# Redesigning a minibinder against a bacterial RNA methyltransferase

Our target was a bacterial RNA methyltransferase.

Target sequence: MAYDEDLAARIRTVLSDMGDLREQKMMGALCFIVSGHMCCGVTGNALMVRVGRDSYEATLTQDHVRPMEMSGGRRPRGFILVDPPGVETDDALHRWIELGLNFISTLPAK

Starting binder: SNLSRRQYRRLYRRIRRLYRRYKRRSPEAFVFEEPLTEDEVIRMFIAELQKYYRSPDQLTDSELQANLELYIALLSN

Folding the sequences together gives this model.
């Protein structure tokens, strides 16, 4: 399997009150789509969070955070990965998911 | 590699149709950090699909669209 199902279940719990939540498996990850916007996801054992270009560099300075990598060494500058120590507690997981929710709140309504 | 030349061309045309449809509906998603042509995006996307799917030509249009929208979002931010 391409993603940690226990982490996915924890994300599902945090997002359980969202009326517009959809889950979509994409490129071996599980993506959580809120109000039509990709918010966060799970790839391997890491949390993927959409933080947006403006927050990208600052977010990368935080512990347990690393860039997402694609073919050819390309790094999407709106997305970061948080490794398991960074999401060990539910409070930490919730704070990361809120960052994704805050970013997508800035996008045009779908 | 895993796709014949004919299979690749067929997959390419399917993705191009989905790409153009998506761009019409959501042009704001196509604001890329660097200038990328439609052809470049489609070829890069197929290369990425081949990392995760043994037979990407066997994905349904719905599955291709979901993967494409993720890929476009990754390029835009």
């Amino acid at each position: 399997m391409a993603y940690d199902e226990d982490l996915a279940a924890r994300i599902r719990t945090v997002l359980s009150d969202m009326g517009d939540l959809r889950e979509q498996k994409m490129m071996g990850a599980l993506c959580f789509i809120v109000s039509g916007h990709m918010c966060c996801g799970v790839t391997g054992n890491a949390l993927m969070v959409r933080v947006g270009r403006d927050s990208y560099e600052a977010t990368l300075t935080q512990d347990h955070v690393r860039p997402m990598e694609m073919s050819g060494g390309r790094r999407p500058r709106g997305f970061i990965l948080v490794d398991p120590p960074g999401v060990e507690t539910d409070d930490a997981l919730h704070r990361w998911i809120e960052l994704g929710l805050n970013f997508i709140s800035t996008l045009p309504a779908k | 590699s895993n796709l014949s030349r004919r299979q690749y061309r067929r997959l390419y045309r399917r993705i191009r149709r989905l790409y153009r449809r998506y761009k019409r509906r959501s042009p704001e998603a196509f604001v890329f950090e660097e200038p990328l042509t439609e052809d470049e995006v489609i070829r890069m996307f197929i290369a990425e699909l081949q990392k995760y799917y043994r037979s990407p030509d066997q994905l349904t249009d719905s599955e291709l669209q979901a993967n494409l929208e993720l890929y476009i979002a990754l390029l835009s931010n």

All structures and binding effects here came from computation, not from measurement.

## 1. N77->Q

We began at the binder's tail with N77->Q, and predicted affinity stayed about level. Asparagine had only grazed target R53, whereas the longer glutamine rested against it. That closer contact brought no clear benefit, so the starting design remained the reference, our running best.

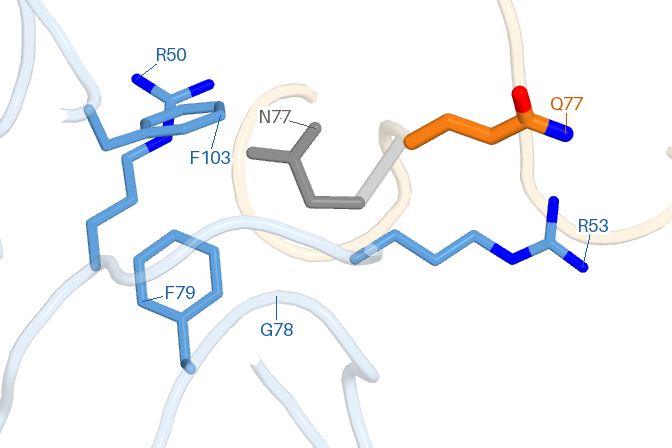
N77->Q near target R50, R53 and F79, with the old side chain gray, the new one orange and target residues blue. Only one of the repeated predictions is pictured each time, with dashes for its possible hydrogen bonds; a bond that most other predictions lack is treated as absent in the text.

## 2. L70->M

In helix 3, L70->M left predicted affinity essentially unchanged. Leucine and methionine both lay against target M26, M27, C31 and M38, a greasy, sulfur-rich patch that apparently accepted either similarly sized side chain. The reference stood.

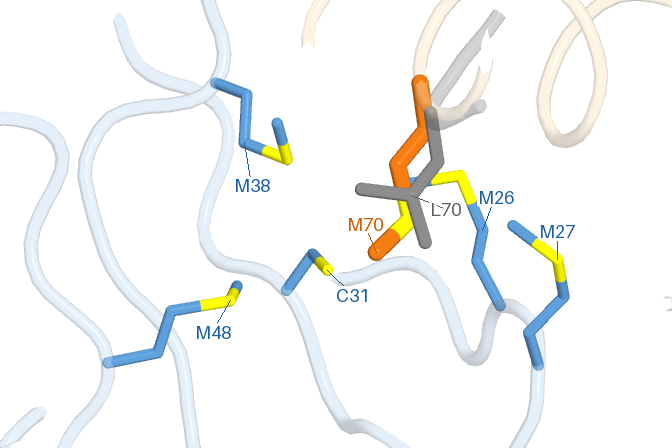
L70->M among target M26, M27, C31, M38 and M48.

## 3. L70->F

What about L70->F? Predicted affinity rose. Phenylalanine kept leucine's partners and also reached target M48, suggesting that its ring filled the hydrophobic patch more completely. This design became the reference.

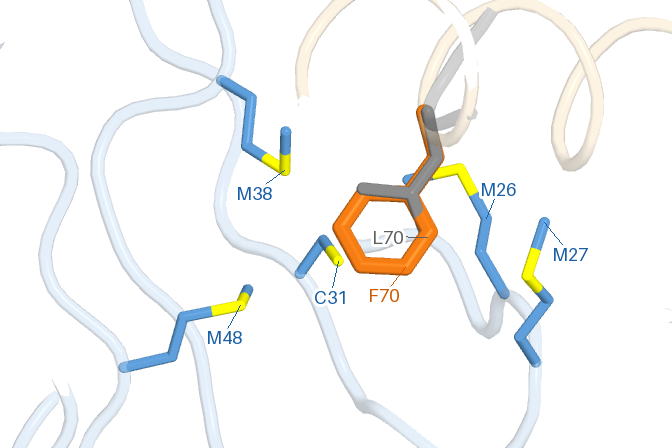
L70->F with target M26, M27, C31, M38 and M48.

## 4. E48->I + F70->M

With E48->I + F70->M, predicted affinity fell sharply. Binder E48, in helix 2, had hydrogen-bonded to the backbone and side chain of target S71. Isoleucine still touched target M27 but could not make those bonds. Position 70 lost target M48, and binder Y53 and N67 lost their hydrogen bonds to the target's M27 backbone. Both swaps could have contributed, and neither was kept.

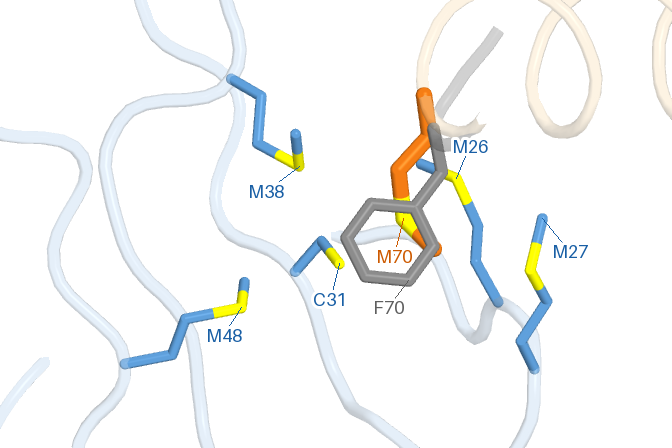
F70->M beside target M26, M27, C31, M38 and M48.

## 5. Y22->F + L74->R

Predicted affinity was lower for Y22->F + L74->R. In helix 1, position 22 gave up a faint touch on target K110. In helix 3, arginine met the same target residues as leucine: M68, M70, P76 and F79. Putting a charge in such nonpolar company was plausibly costly, though this trial could not separate the swaps. We stayed with the reference.

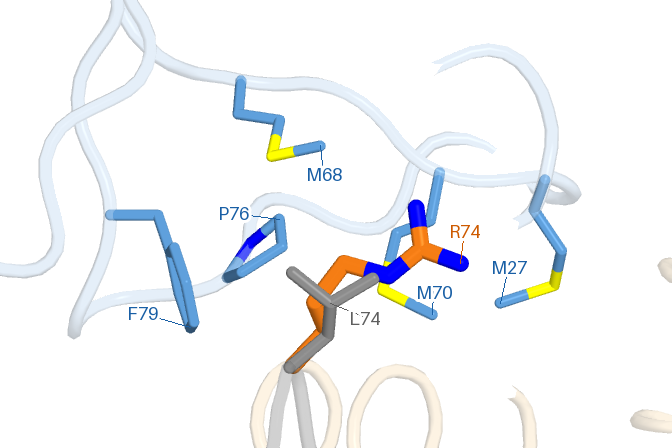
L74->R against target M68, M70, P76 and F79.

## 6. S4->T

The swap S4->T made no real difference to predicted affinity. Neither residue at this loop position held a lasting contact with the target. Elsewhere, binder A73 settled against target F79 without evident gain, and the reference was unchanged.

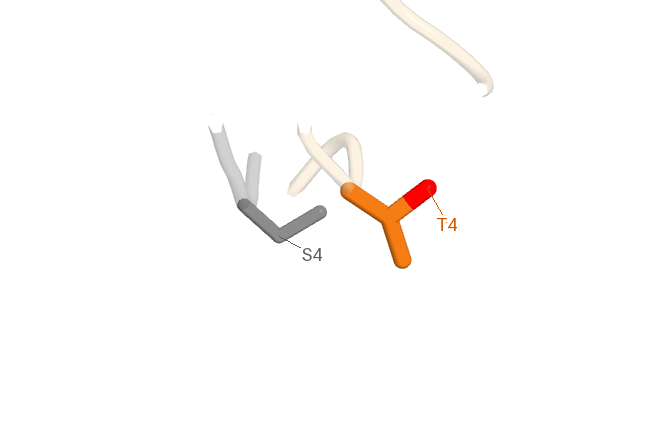
S4->T, with no target residue near enough to show.

## 7. E40->Y + A73->D

Next came E40->Y + A73->D, and predicted affinity fell. In helix 2, tyrosine brushed target R74, where glutamate had made no stable contact. In helix 3, aspartate skimmed target M38, R50 and F79, as alanine had. Perhaps a carboxylate sat poorly at that partly hydrophobic edge, but the contacts did not settle the cause. Both swaps were dropped.

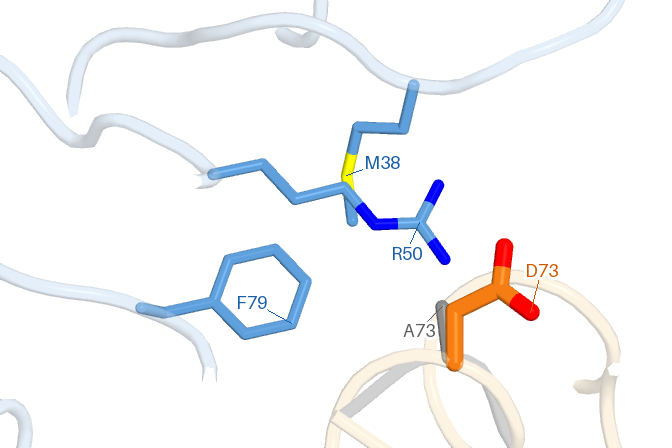
A73->D near target M38, R50 and F79.

## 8. S26->Y + N77->P

For two loop swaps, S26->Y + N77->P, predicted affinity was higher. Tyrosine leaned on target K110, which serine had hardly reached, and binder Y22 gained a hydrogen bond to that lysine. Proline kept the contact with target R53 and added target R77, although binder F45 came away from target M27.

Lysine and arginine have hydrocarbon stems that rings can lie against, so either swap might have helped. Both entered the reference, joining F70.

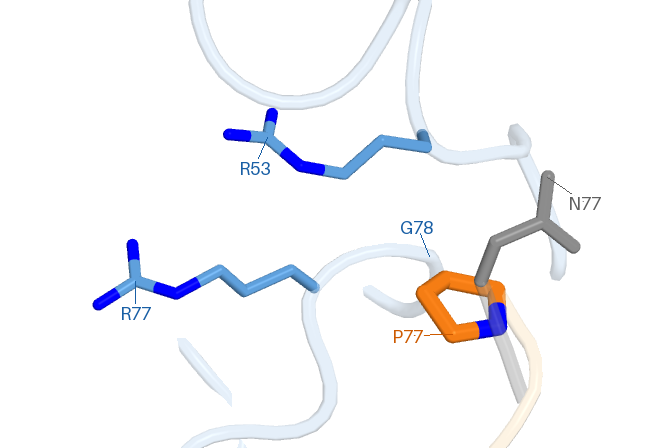
N77->P beside target R53, R77 and G78.

## 9. E48->R + S76->P

Predicted affinity fell steeply with E48->R + S76->P. Beforehand, binder E48 had bonded to target S71, and loop residue S76 had grazed target R50. Afterwards, the binder could not be placed reliably, so we had no new contacts to interpret. Charge reversal and proline's constrained backbone were both possible causes. The reference stood.

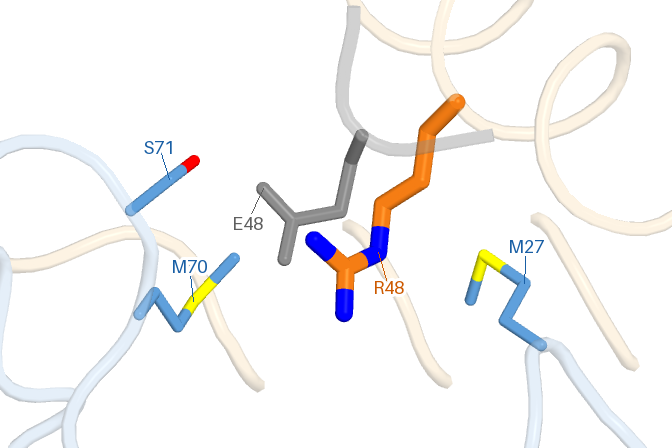
E48->R with target M27, M70 and S71.

## 10. A66->M

Back in helix 3, A66->M gave lower predicted affinity. Alanine had nestled against target Q24 and M26, while methionine retained only Q24. Notice that the larger side chain lost a partner, which suggested there was little room here. Alanine stayed.

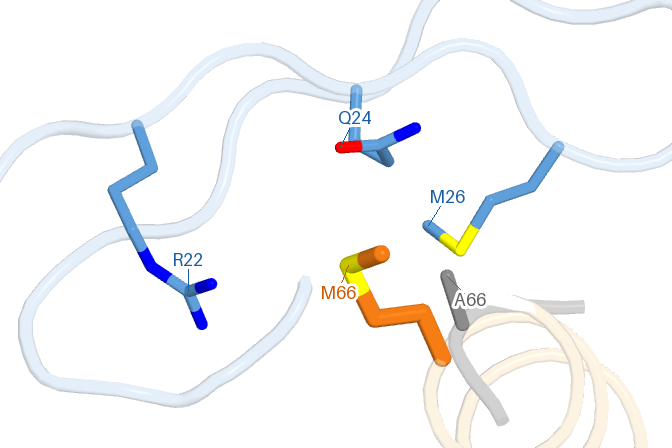
A66->M near target R22, Q24 and M26.

## 11. E48->T

And E48->T on its own? Predicted affinity fell. Glutamate had lain along target M27 and M70 while hydrogen-bonding to S71. Threonine merely brushed M27 and S71, and binder L49 also lost its contact with M27. Threonine was polar but probably too short for the job, so the reference kept E48.

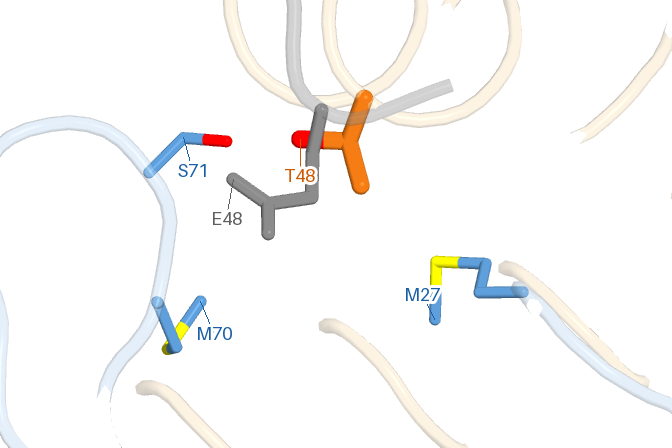
E48->T beside target M27, M70 and S71.

## 12. F32->L + L74->M

The pair F32->L + L74->M left predicted affinity about where it was. Loop position 32 had no persistent target contact either way. Methionine at 74 preserved leucine's contacts with target M68, M70, P76 and F79, consistent with that patch tolerating another nonpolar chain. Binder P77 slipped off target R77, and the reference did not change.

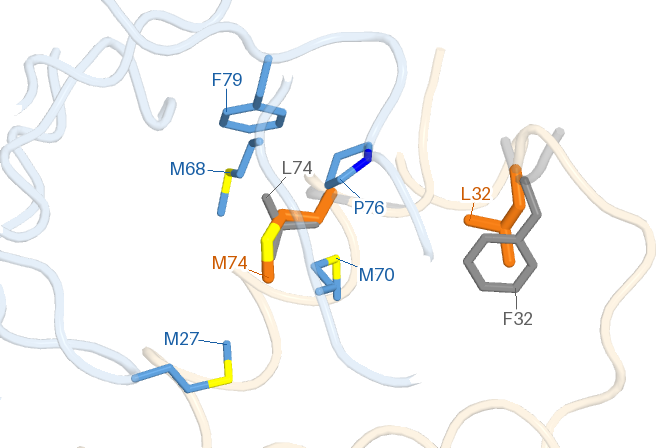
L74->M and F32->L, with target M68, M70, P76 and F79.

## 13. F70->W

With F70->W, predicted affinity was far lower. Tryptophan kept all of phenylalanine's partners and added target M68, but binder A66 lost target M26, and binder Y22 lost its hydrogen bond to target K110. Taken with leucine and methionine, this suggested a size optimum: phenylalanine filled the site, whereas tryptophan may have crowded it and shifted the binder. F70 remained.

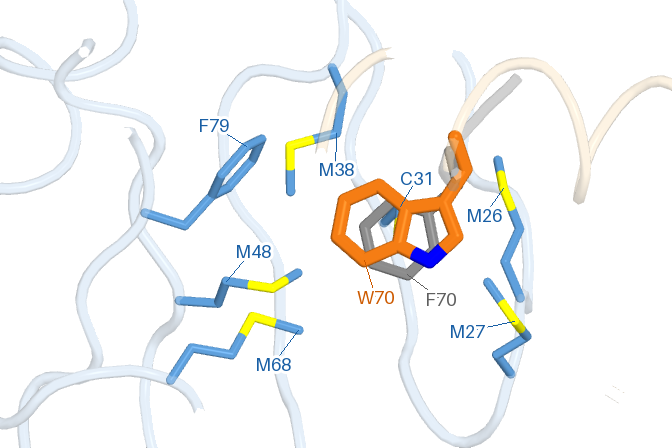
F70->W among target M26, M27, C31, M38, M48 and M68.

## 14. E48->W + P77->Q

We then tried E48->W + P77->Q, and predicted affinity fell a long way. Tryptophan still covered target M27 and M70, but the hydrogen bonds to target S71 disappeared, including one from binder K51. Glutamine lost target R77 and scarcely reached R53. The loss fitted the earlier trials at position 48, although the tail swap could have shared the blame. Neither was carried forward.

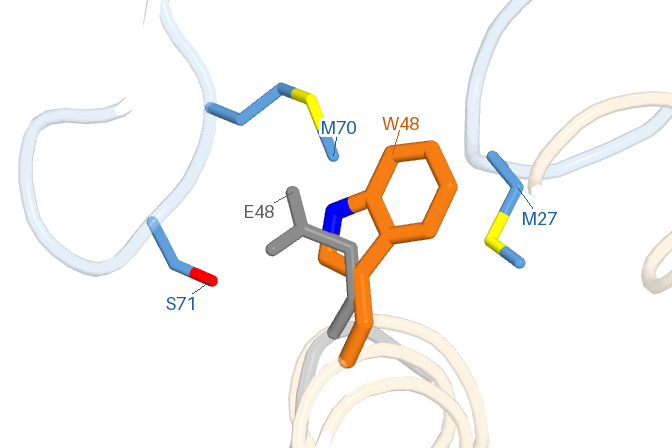
E48->W against target M27, M70 and S71.

## 15. F32->L + R54->P

Predicted affinity rose with F32->L + R54->P. Neither loop position engaged the target steadily, before or after. Binder E33 gained packing against target R53 while binder P77 lost target R77, a trade that did not clearly explain the gain.

Proline might have stiffened its loop in a useful shape. F32->L had appeared in a neutral pair earlier, but neither swap was tested alone. Both joined the reference.

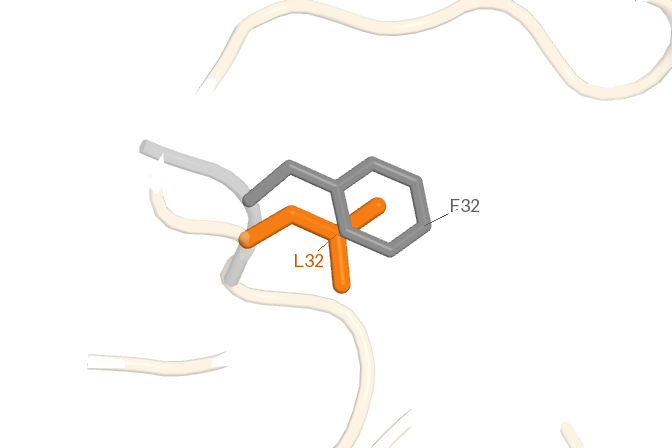
F32->L, with no target residue close enough to draw.

## 16. V31->T + P77->N

For V31->T + P77->N, predicted affinity was much lower. Loop position 31 had no steady target partner with either residue. Asparagine kept proline's contact with target R53 and added a hydrogen bond, yet binder E33 no longer packed against that arginine. The new bond may have come at E33's expense, or threonine may have unsettled its own loop. The reference stood.

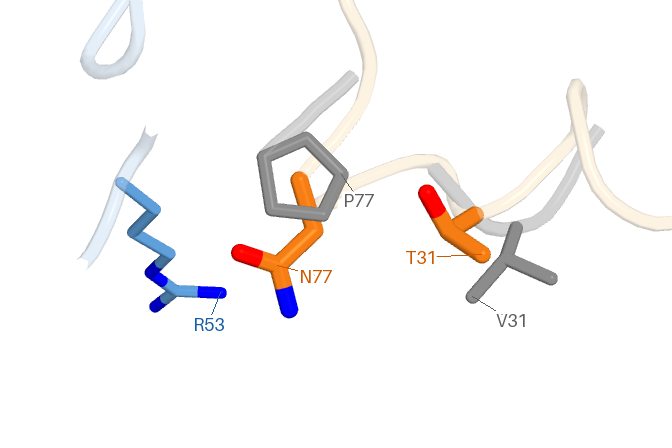
P77->N and V31->T, with target R53.

## The resulting design

The best design came from trial 15. It carried S26->Y + F32->L + R54->P + L70->F + N77->P, its interface was modelled confidently, and its predicted affinity was far higher than at the start.

Final binder: SNLSRRQYRRLYRRIRRLYRRYKRRYPEAFVLEEPLTEDEVIRMFIAELQKYYPSPDQLTDSELQANLEFYIALLSP

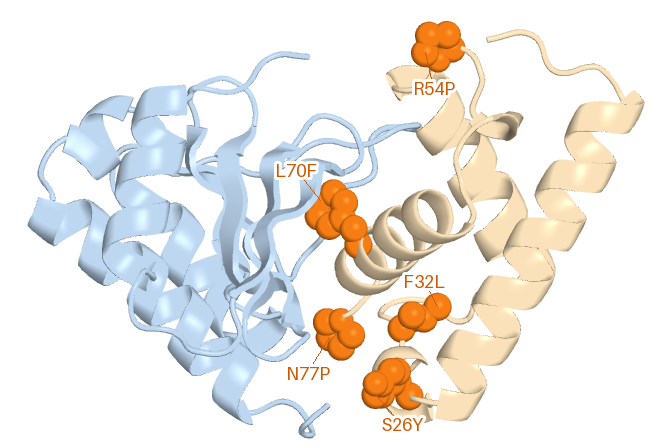
The final complex, with the target pale blue, the binder pale orange and side chains that differ from the start as orange spheres.

## What this target wanted

So what should you take away? The predictions favored nonpolar side chains sized to the target's methionine-rich surface. On the binder, that meant phenylalanine at 70, the only swap that helped alone, together with leucine or methionine at 74 and a small alanine at 66.

They also favored glutamate at binder position 48, long enough to hydrogen-bond to target S71. Every trial that replaced it lowered predicted affinity. Nearby, binder Y52, Y53 and Y71 surrounded target M27, while Y53 and N67 bonded to its backbone, though these positions were never varied.

Around that core, the favored design met the target's basic residues with acids and rings. Binder E33 and E34 formed salt bridges with target R53 and R74, respectively, while binder Y26 lay on target K110 and binder P77 on target R53. Support for Y26 with P77, and for L32 with P54, came only in pairs.

The predictions argued against tryptophan at binder position 70, methionine at 66 and giving up E48. Less certainly, since those swaps had companions, they discouraged charges at 73 and 74 and removing P77. An extra contact alone did not reliably raise predicted affinity.